Biochemist: The target is a tail assembly chaperone, with this sequence: MVKETIKYIGFDDQEREEDFYFNLNKTELMEAELSVPGGLSTAFEKAIKAKNVAAVVFMFRDLLWRAYGEKTTDGRGFHKDPQLTRAFVETPAYDKLFMQLVTEEEKARVFLENLMPKDLLAEAKKSAPASLQAL

The starting minibinder is: QITIVLIIILLRMMFSYLRFYVRKEEIKTDENKKERQAKISKIQEAAEDQLKFLKELLSEVDDPEIKKKVRIHIDIVELMLKEMKEFKEENQ

This is the structural model for those sequences.
């Protein structure tokens, strides 16, 4: 699970500081891969070869939207609601986070490391060369 | 599972590609010629390091599906290097 504390100026010109949470479990990663005919990895390759940057942005956006949610009050679960996600993506905080993830390599690495189940990440690191183990 | 490993590789490449694109677009708005050339060289160095890494990974992996995806990523990074070479020549 990721927690991002973001300071931004809303469209009402008020300064805000809010916490935003992200999580993808194994099932949700599989659903994202299967959401595109032929698979998300194939769609990515096609987008790059076609120089279709917009398609790559939409794929990344889709993953962020699938990950967004809130912890339950008791902390046992992670709640996702399309209306909560829409409310988030309509704020300047979404744009700020998106740009931080695509411009700041360390932030992106930490975000990705905490987004997924730890056992899944550990298994990927085992099959990788030493230079990938710093993922 | 092999499918999950492929998804993780995909996510890493999406971050890498978007970062490459954003950095290239930022350079287009930079009016200082020396700073543009230095930033272009830094992006080329990062892409060359990524390419070296992917080629090493390809030589170490035995699984045919992982090899296939690593080859696709090599092709993508080679395209990125070609675009940066052309961009550098346009900004001389």
């Amino acid at each position: 699970m990721v927690k991002e504390t973001i300071k931004y100026i809303g469209f009402d010109d008020q300064e805000r500081e809010e916490d935003f949470y992200f999580n993808l479990n194994k099932t949700e990663l599989m659903e994202a891969e299967l959401s595109v005919p032929g698979g998300l990895s194939t769609a990515f390759e096609k987008a790059i070869k076609a120089k279709n940057v917009a398609a790559v942005v939409f794929m990344f956006r889709d993953l962020l939207w699938r990950a967004y949610g809130e912890k339950t009050t008791d902390g046992r679960g992670f709640h996702k609601d399309p209306q909560l996600t829409r409310a988030f993506v309509e704020t300047p905080a979404y744009d700020k986070l998106f740009m931080q993830l695509v411009t700041e390599e360390e932030k992106a690495r930490v975000f990705l490391e905490n987004l997924m189940p730890k056992d899944l990440l550990a298994e990927a690191k085992k099959s990788a060369p030493a230079s990938l183990q710093a993922l | 599972q092999i499918t999950i490993v492929l998804i993780i590789i995909l996510l890493r490449m999406m971050f890498s590609y978007l970062r490459f694109y954003v950095r290239k677009e930022e350079i287009k708005t930079d009016e200082n010629k020396k700073e543009r050339q230095a930033k272009i060289s830094k992006i080329q160095e990062a892409a060359e390091d990524q390419l070296k890494f992917l080629k090493e990974l390809l030589s170490e992996v035995d699984d045919p599906e992982i090899k296939k995806k690593v080859r696709i990523h090599i092709d993508i990074v080679e395209l990125m290097l070609k675009e940066m070479k052309e961009f550098k020549e346009e900004n001389q």

Structural biologist: All the structures and binding outcomes here are computational estimates, and none has been measured.

Biochemist: Does the binder gain or lose affinity with L18→F and I76→V?

Structural biologist: It is predicted to lose a great deal. L18, on the binder's first helix, nestles among target V56, V57, F60 and V102, while I76, on the third, meets target I48. The variant has no reliable placement on the target. Phenylalanine may crowd the first site, or valine fall short at the second. The starting design remains the reference.

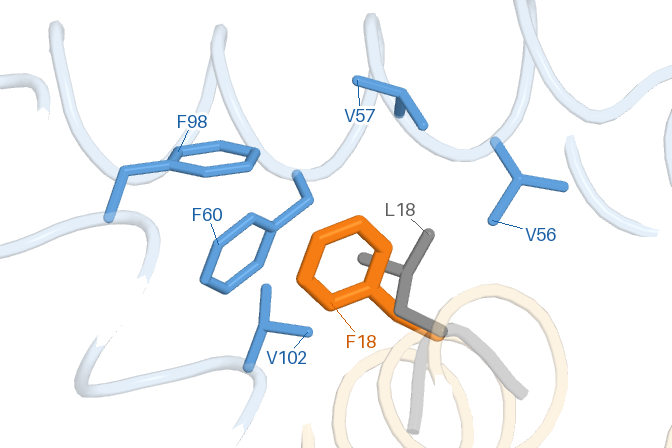
L18→F beside target V56, V57, F60 and V102, with the old side chain gray, the new one orange and target residues blue. Only one of the repeated predictions is pictured each time, with dashes for its possible hydrogen bonds; a bond that most other predictions lack is treated as absent in the text.

Biochemist: Would F15→E, Y21→F and I76→N hurt binding?

Structural biologist: Yes, badly, the predictions say, and no dependable complex emerges. Binder F15 lies against target F60, A108 and L112, where burying a charge is probably costly. But Y21, beside target V53, also loses its hydroxyl and I76 turns polar, so the blame can't be assigned.

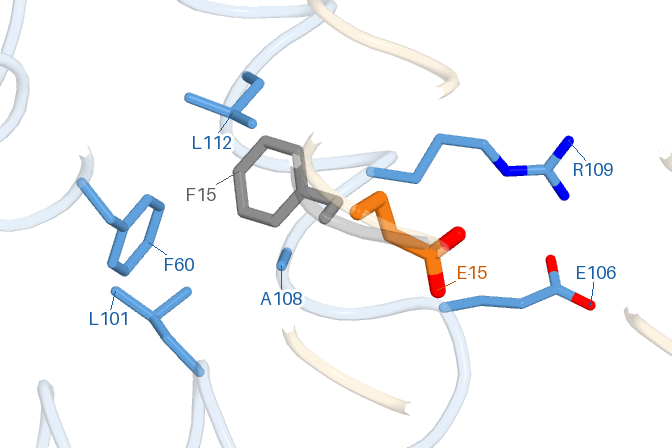
F15→E near target F60, A108 and L112.

Biochemist: How is binding affected by L10→I and Y17→I?

Structural biologist: Very negatively, in the model, which can't settle on a pose. Binder L10 touches target L40, S41 and F44, and Y17 spans target I48, V53 and V56. Isoleucine stays hydrophobic, but may lack the right shape or reach.

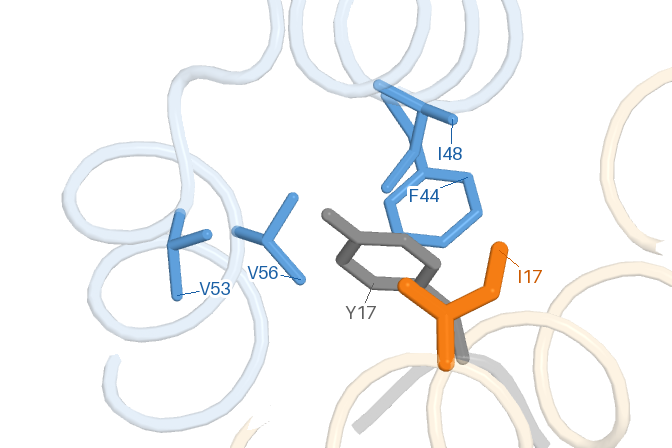
Y17→I near target I48, V53 and V56.

Biochemist: Explain what L11→Y and L18→N do.

Structural biologist: They severely impair predicted binding, leaving the pose uncertain. Binder L11 rests against target L63 and L112. Both changes put polar groups into greasy surroundings, which probably offer little in exchange for shedding water.

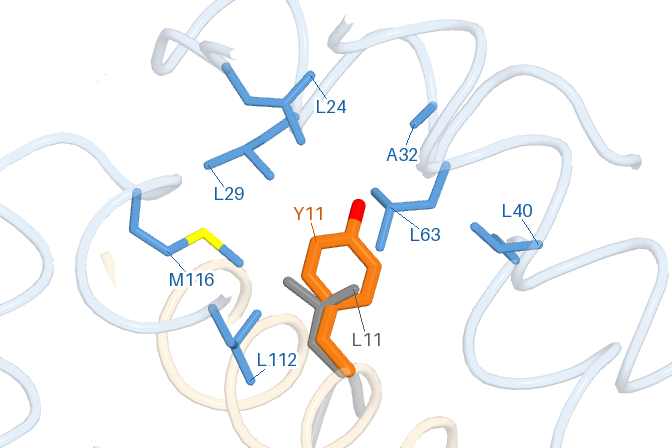
L11→Y among target L29, L63, L112 and M116.

Biochemist: Is affinity gained or lost with L18→Y and L57→F?

Structural biologist: Much is lost, by prediction, and there's no convincing fit. Tyrosine may be too large and polar for the target pocket around V56 and F60. Binder L57, on the second helix, has no consistent target contact, though changing it could disturb the fold.

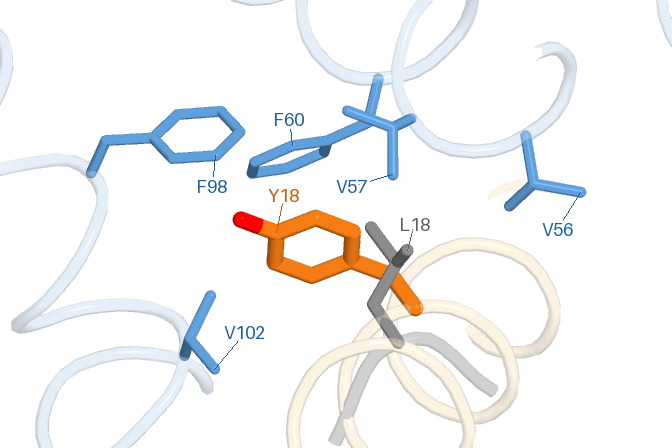
L18→Y beside target V56, V57, F60 and V102.

Biochemist: Would L11→H with L18→N weaken the interaction?

Structural biologist: Yes, it's predicted to be far weaker, without a trustworthy pose. Histidine again brings polarity toward target L63 and L112. Since N18 accompanies both Y11 and H11, neither can be judged alone.

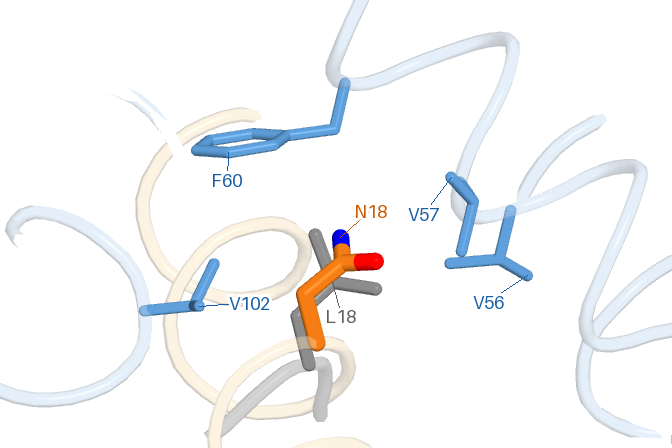
L18→N beside target V56, V57, F60 and V102.

Biochemist: How does binding respond to I7→L and L18→W?

Structural biologist: Negatively, with a clear but less drastic predicted drop. Binder I7 contacts target L29 and E33, and leucine alters its branching, while tryptophan may overfill L18's pocket. The placement is too uncertain to say which matters.

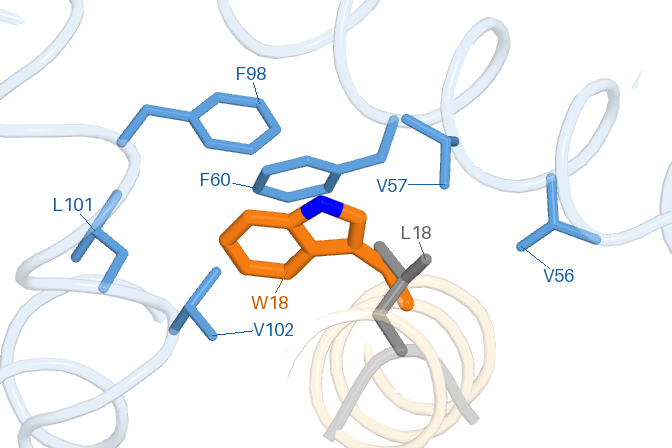
L18→W near target V56, V57, F60 and V102.

Biochemist: Explain the effect of L10→F, M13→V and L18→N.

Structural biologist: They greatly impair computed binding, and no firm pose is found. Binder L10 and M13 both touch target F44, so one neighbor grows as the other shrinks. The polar N18 could also be responsible. The starting design is still the reference.

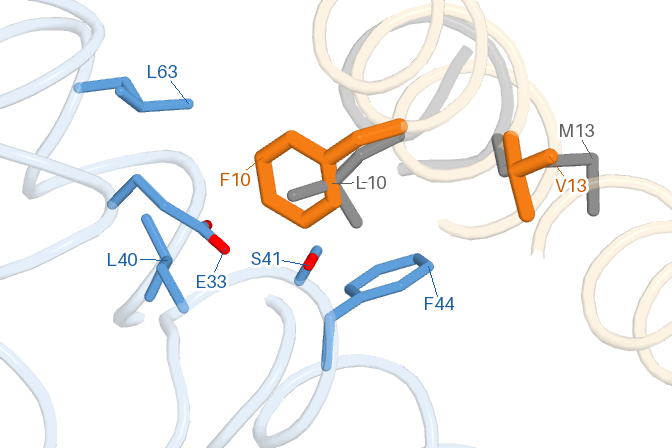
L10→F and M13→V near target L40, S41 and F44.

Biochemist: Does affinity rise or fall with M13→N and M14→I?

Structural biologist: It rises sharply in the prediction, and this becomes the reference. N13 keeps methionine's contact with target F44. I14 retains target F44 and F60 but gives up M59 and L63. The pose shifts: binder F15 reaches target L63 and F111, and binder K42 meets target E105, although the Y17 contact with target V53 goes. Perhaps shorter side chains let the helix seat better, but neither change is isolated.

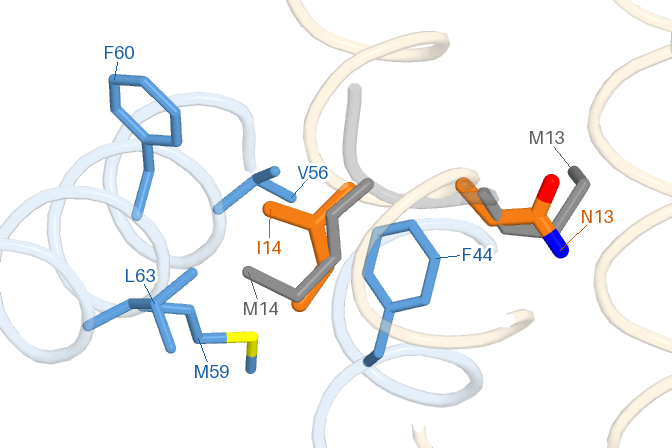
M14→I and M13→N near target F44, M59, F60 and L63.

Biochemist: Would Y17→L and V22→S hurt?

Structural biologist: Yes, a large loss is predicted, with no credible placement. Binder Y17 now covers target F44, I48 and V56, and V22 touches target V102. Both replacements offer less nonpolar surface, which may loosen this end of the helix.

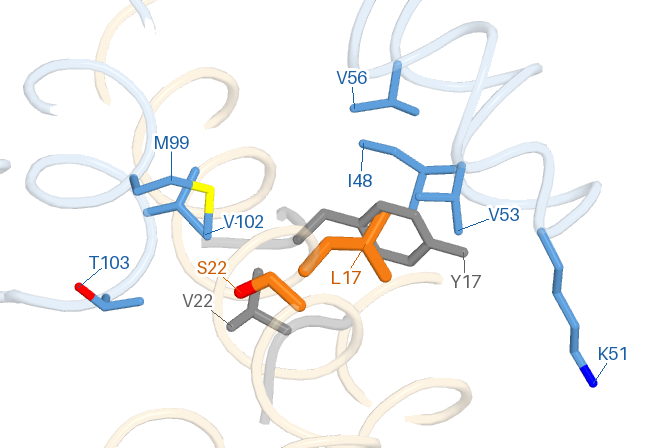
Y17→L and V22→S near target I48, V56 and V102.

Biochemist: How is binding affected by Q1→S, I4→L and Q50→N?

Structural biologist: Very negatively, as modelled. S1 loses glutamine's hydrogen bond to target E123 and only grazes A124, while N50 loses a faint contact with target L135. L4 adds target K26 and M30 to L120, but the pose shifts, and binder R12, F15 and R19 lose target L135, L63 and V102, respectively. Gains near the helix's start may come at a cost further along.

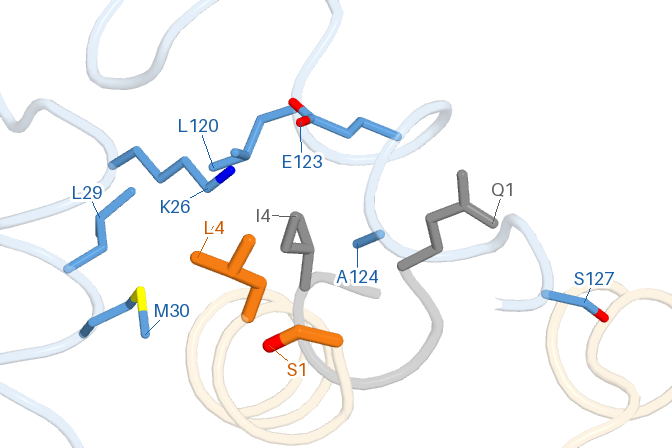
I4→L and Q1→S near target K26, M30, L120 and E123.

Biochemist: Explain what R12→W and I76→Y do.

Structural biologist: They greatly impair predicted binding, and the pose becomes unreliable. Binder R12 hydrogen-bonds to the backbone of target L135, a bond tryptophan is unlikely to reproduce. I76 now fits against target S41, F44 and E45, where tyrosine may be too bulky.

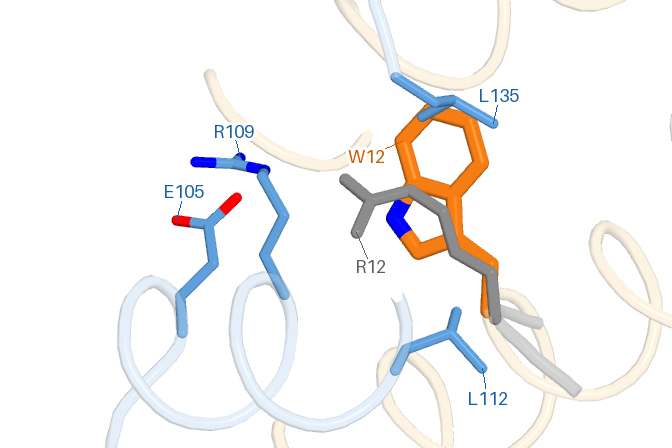
R12→W near target E105, R109, L112 and L135.

Biochemist: Do L10→R and L18→F gain or lose affinity?

Structural biologist: They lose heavily, by prediction, with no well-defined complex. Arginine brings a charge toward the target's hydrophobic L40 and F44, and phenylalanine again enlarges binder position 18. Either could spoil the fit.

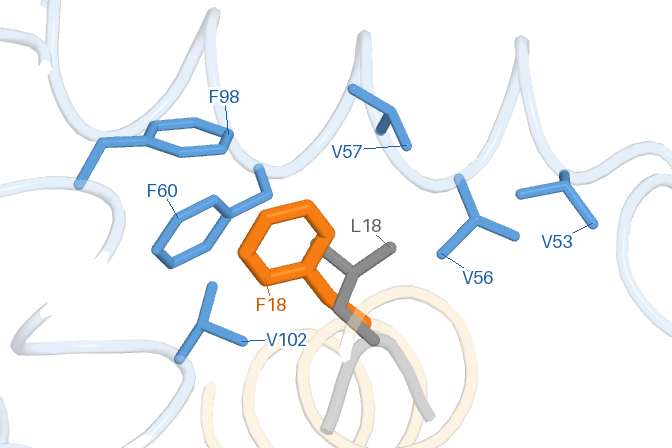
L18→F beside target V56, V57, F60 and V102.

Biochemist: Would I4→M and D75→E hurt binding?

Structural biologist: Yes, it's expected to suffer greatly. M4 extends from target L120 to K26, L29 and M30, but binder L11 loses target L112, and F15 loses target L63 and A108. E75 keeps aspartate's negative charge near target E45 and now touches it, which is probably unfavorable.

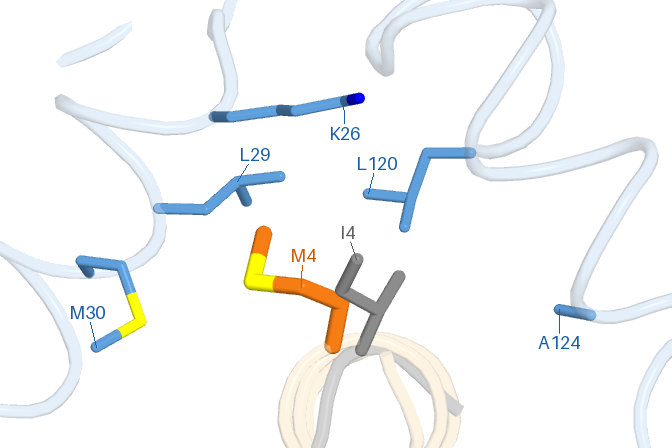
I4→M near target K26, L29, M30 and L120.

Biochemist: How is binding affected by L11→I and F15→V?

Structural biologist: Positively: a clear predicted gain makes this the new reference. I11 keeps target L63 but releases L112. V15 picks up L112 and keeps target F60, giving up L63, A108 and F111. Elsewhere, binder I7 gains target M30, E60 gains P129 and M80 gains F44, while N13 leaves F44. Compact, branched hydrophobic side chains may suit this surface, though the credit belongs to the pair.

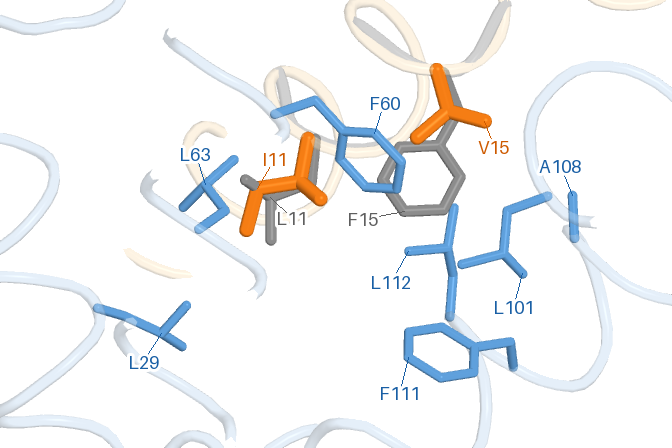
F15→V and L11→I near target F60, L63 and L112.

Biochemist: Explain what L10→F and L18→A do.

Structural biologist: They severely impair modelled binding. F10 keeps leucine's neighbors, target L40, S41 and F44. A18, however, merely brushes target V56 and V102 and loses V57 and F60. An underfilled pocket is a plausible cause, although binder I4 and I7 also lose target M30.

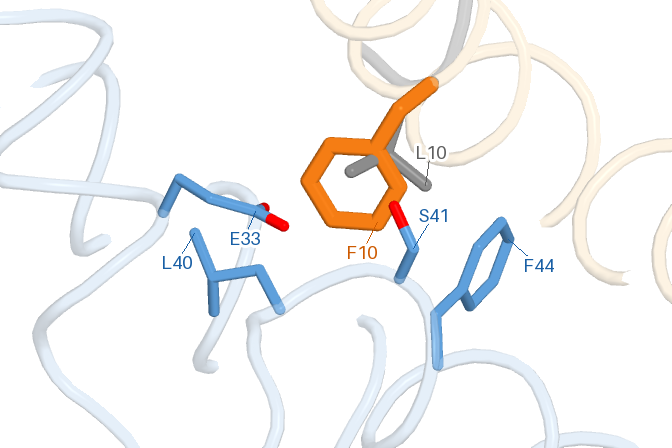
L10→F beside target L40, S41 and F44.

Biochemist: Is affinity gained or lost with I9→T and E60→K?

Structural biologist: The prediction is a large loss. Binder position 9 has no regular target contact before or after, and K60 loses glutamate's contact with target P129. That hardly explains so large a drop, and effects on the binder's own fold are only a guess.

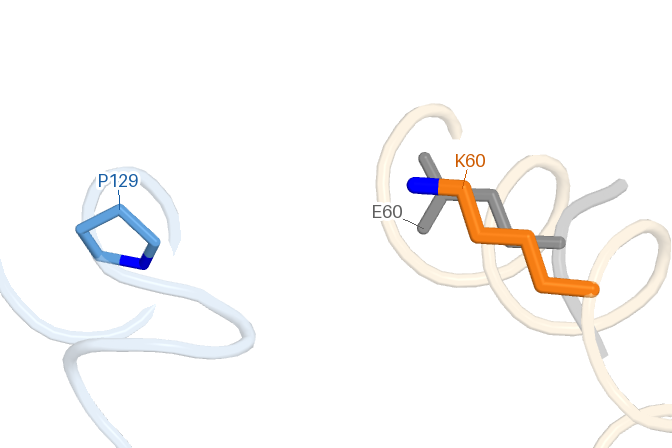
E60→K near target P129.

Biochemist: Would H73→L and M80→Y hurt?

Structural biologist: Yes, they're predicted to weaken binding plainly. Binder H73 only skims target S41, whereas M80 lies against target F44 and I48. Neither replacement keeps a lasting contact. A flexible methionine may follow that patch better than a rigid ring.

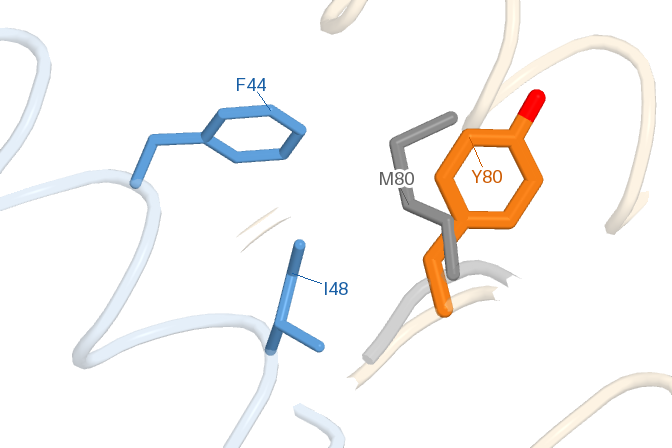
M80→Y near target F44 and I48.

Biochemist: How is binding affected by Q1→S, A46→T and D75→N?

Structural biologist: Positively, with a clear predicted gain, so all three are kept. S1 gives up glutamine's contact with target S127, and binder position 46 has no consistent target contact either way. N75 replaces a like-charge encounter with a hydrogen bond to target E45. That is the most appealing explanation, but it isn't isolated.

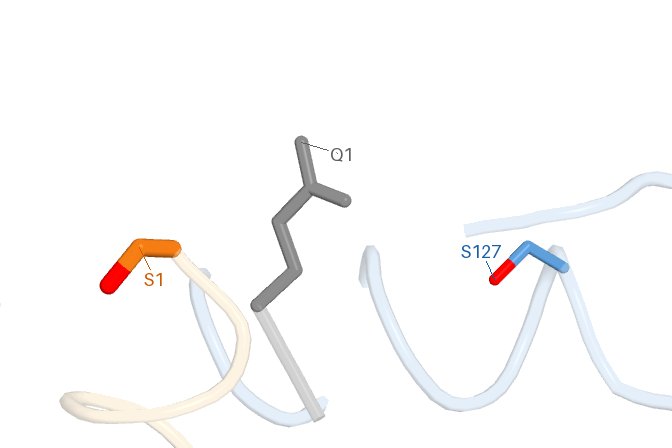
Q1→S near target S127.

Biochemist: Which design is best overall?

Structural biologist: This one, with a confidently modelled interface and predicted binding far better than the start. It carries Q1→S, L11→I, M13→N, M14→I, F15→V, A46→T and D75→N: SITIVLIIILIRNIVSYLRFYVRKEEIKTDENKKERQAKISKIQETAEDQLKFLKELLSEVDDPEIKKKVRIHINIVELMLKEMKEFKEENQ

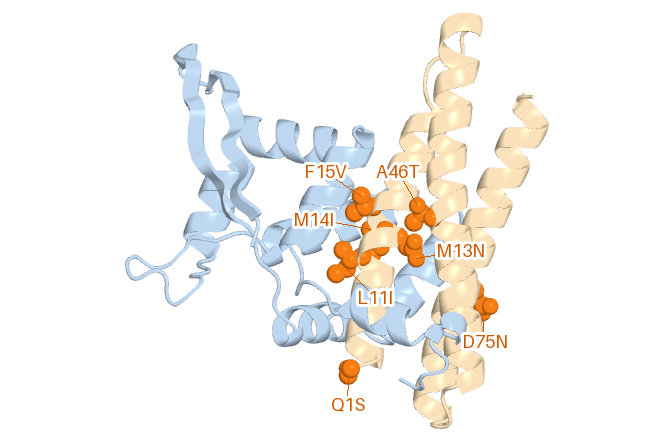
The whole final complex, with the target pale blue, the binder pale orange and side chains that differ from the start as orange spheres.

Biochemist: What does this target want from a binder?

Structural biologist: The predictions favor a long hydrophobic helix face with carefully sized side chains. Binder I4, I7 and I8 cover the target region around L29, M30 and L120, and L10 meets target L40 and F44. Compact, branched residues at binder positions 11, 14 and 15 suit target F60, L63 and L112. Further along, they favor Y17 over target I48 and V56, with L18 and V22 beside target V102. Every variant replacing L18, whether with a larger, smaller or polar residue, fares worse, though each carries other changes.

Around that core, the favored design has binder R23 hydrogen-bonding to the backbone of target T103, I76 and M80 against target F44, and neutral N75 facing target E45. The predictions argue against charged or polar groups in the hydrophobic core, extra aromatic bulk at snug sites and an acid beside target E45. Because the changes come in groups, these remain inferences about combinations.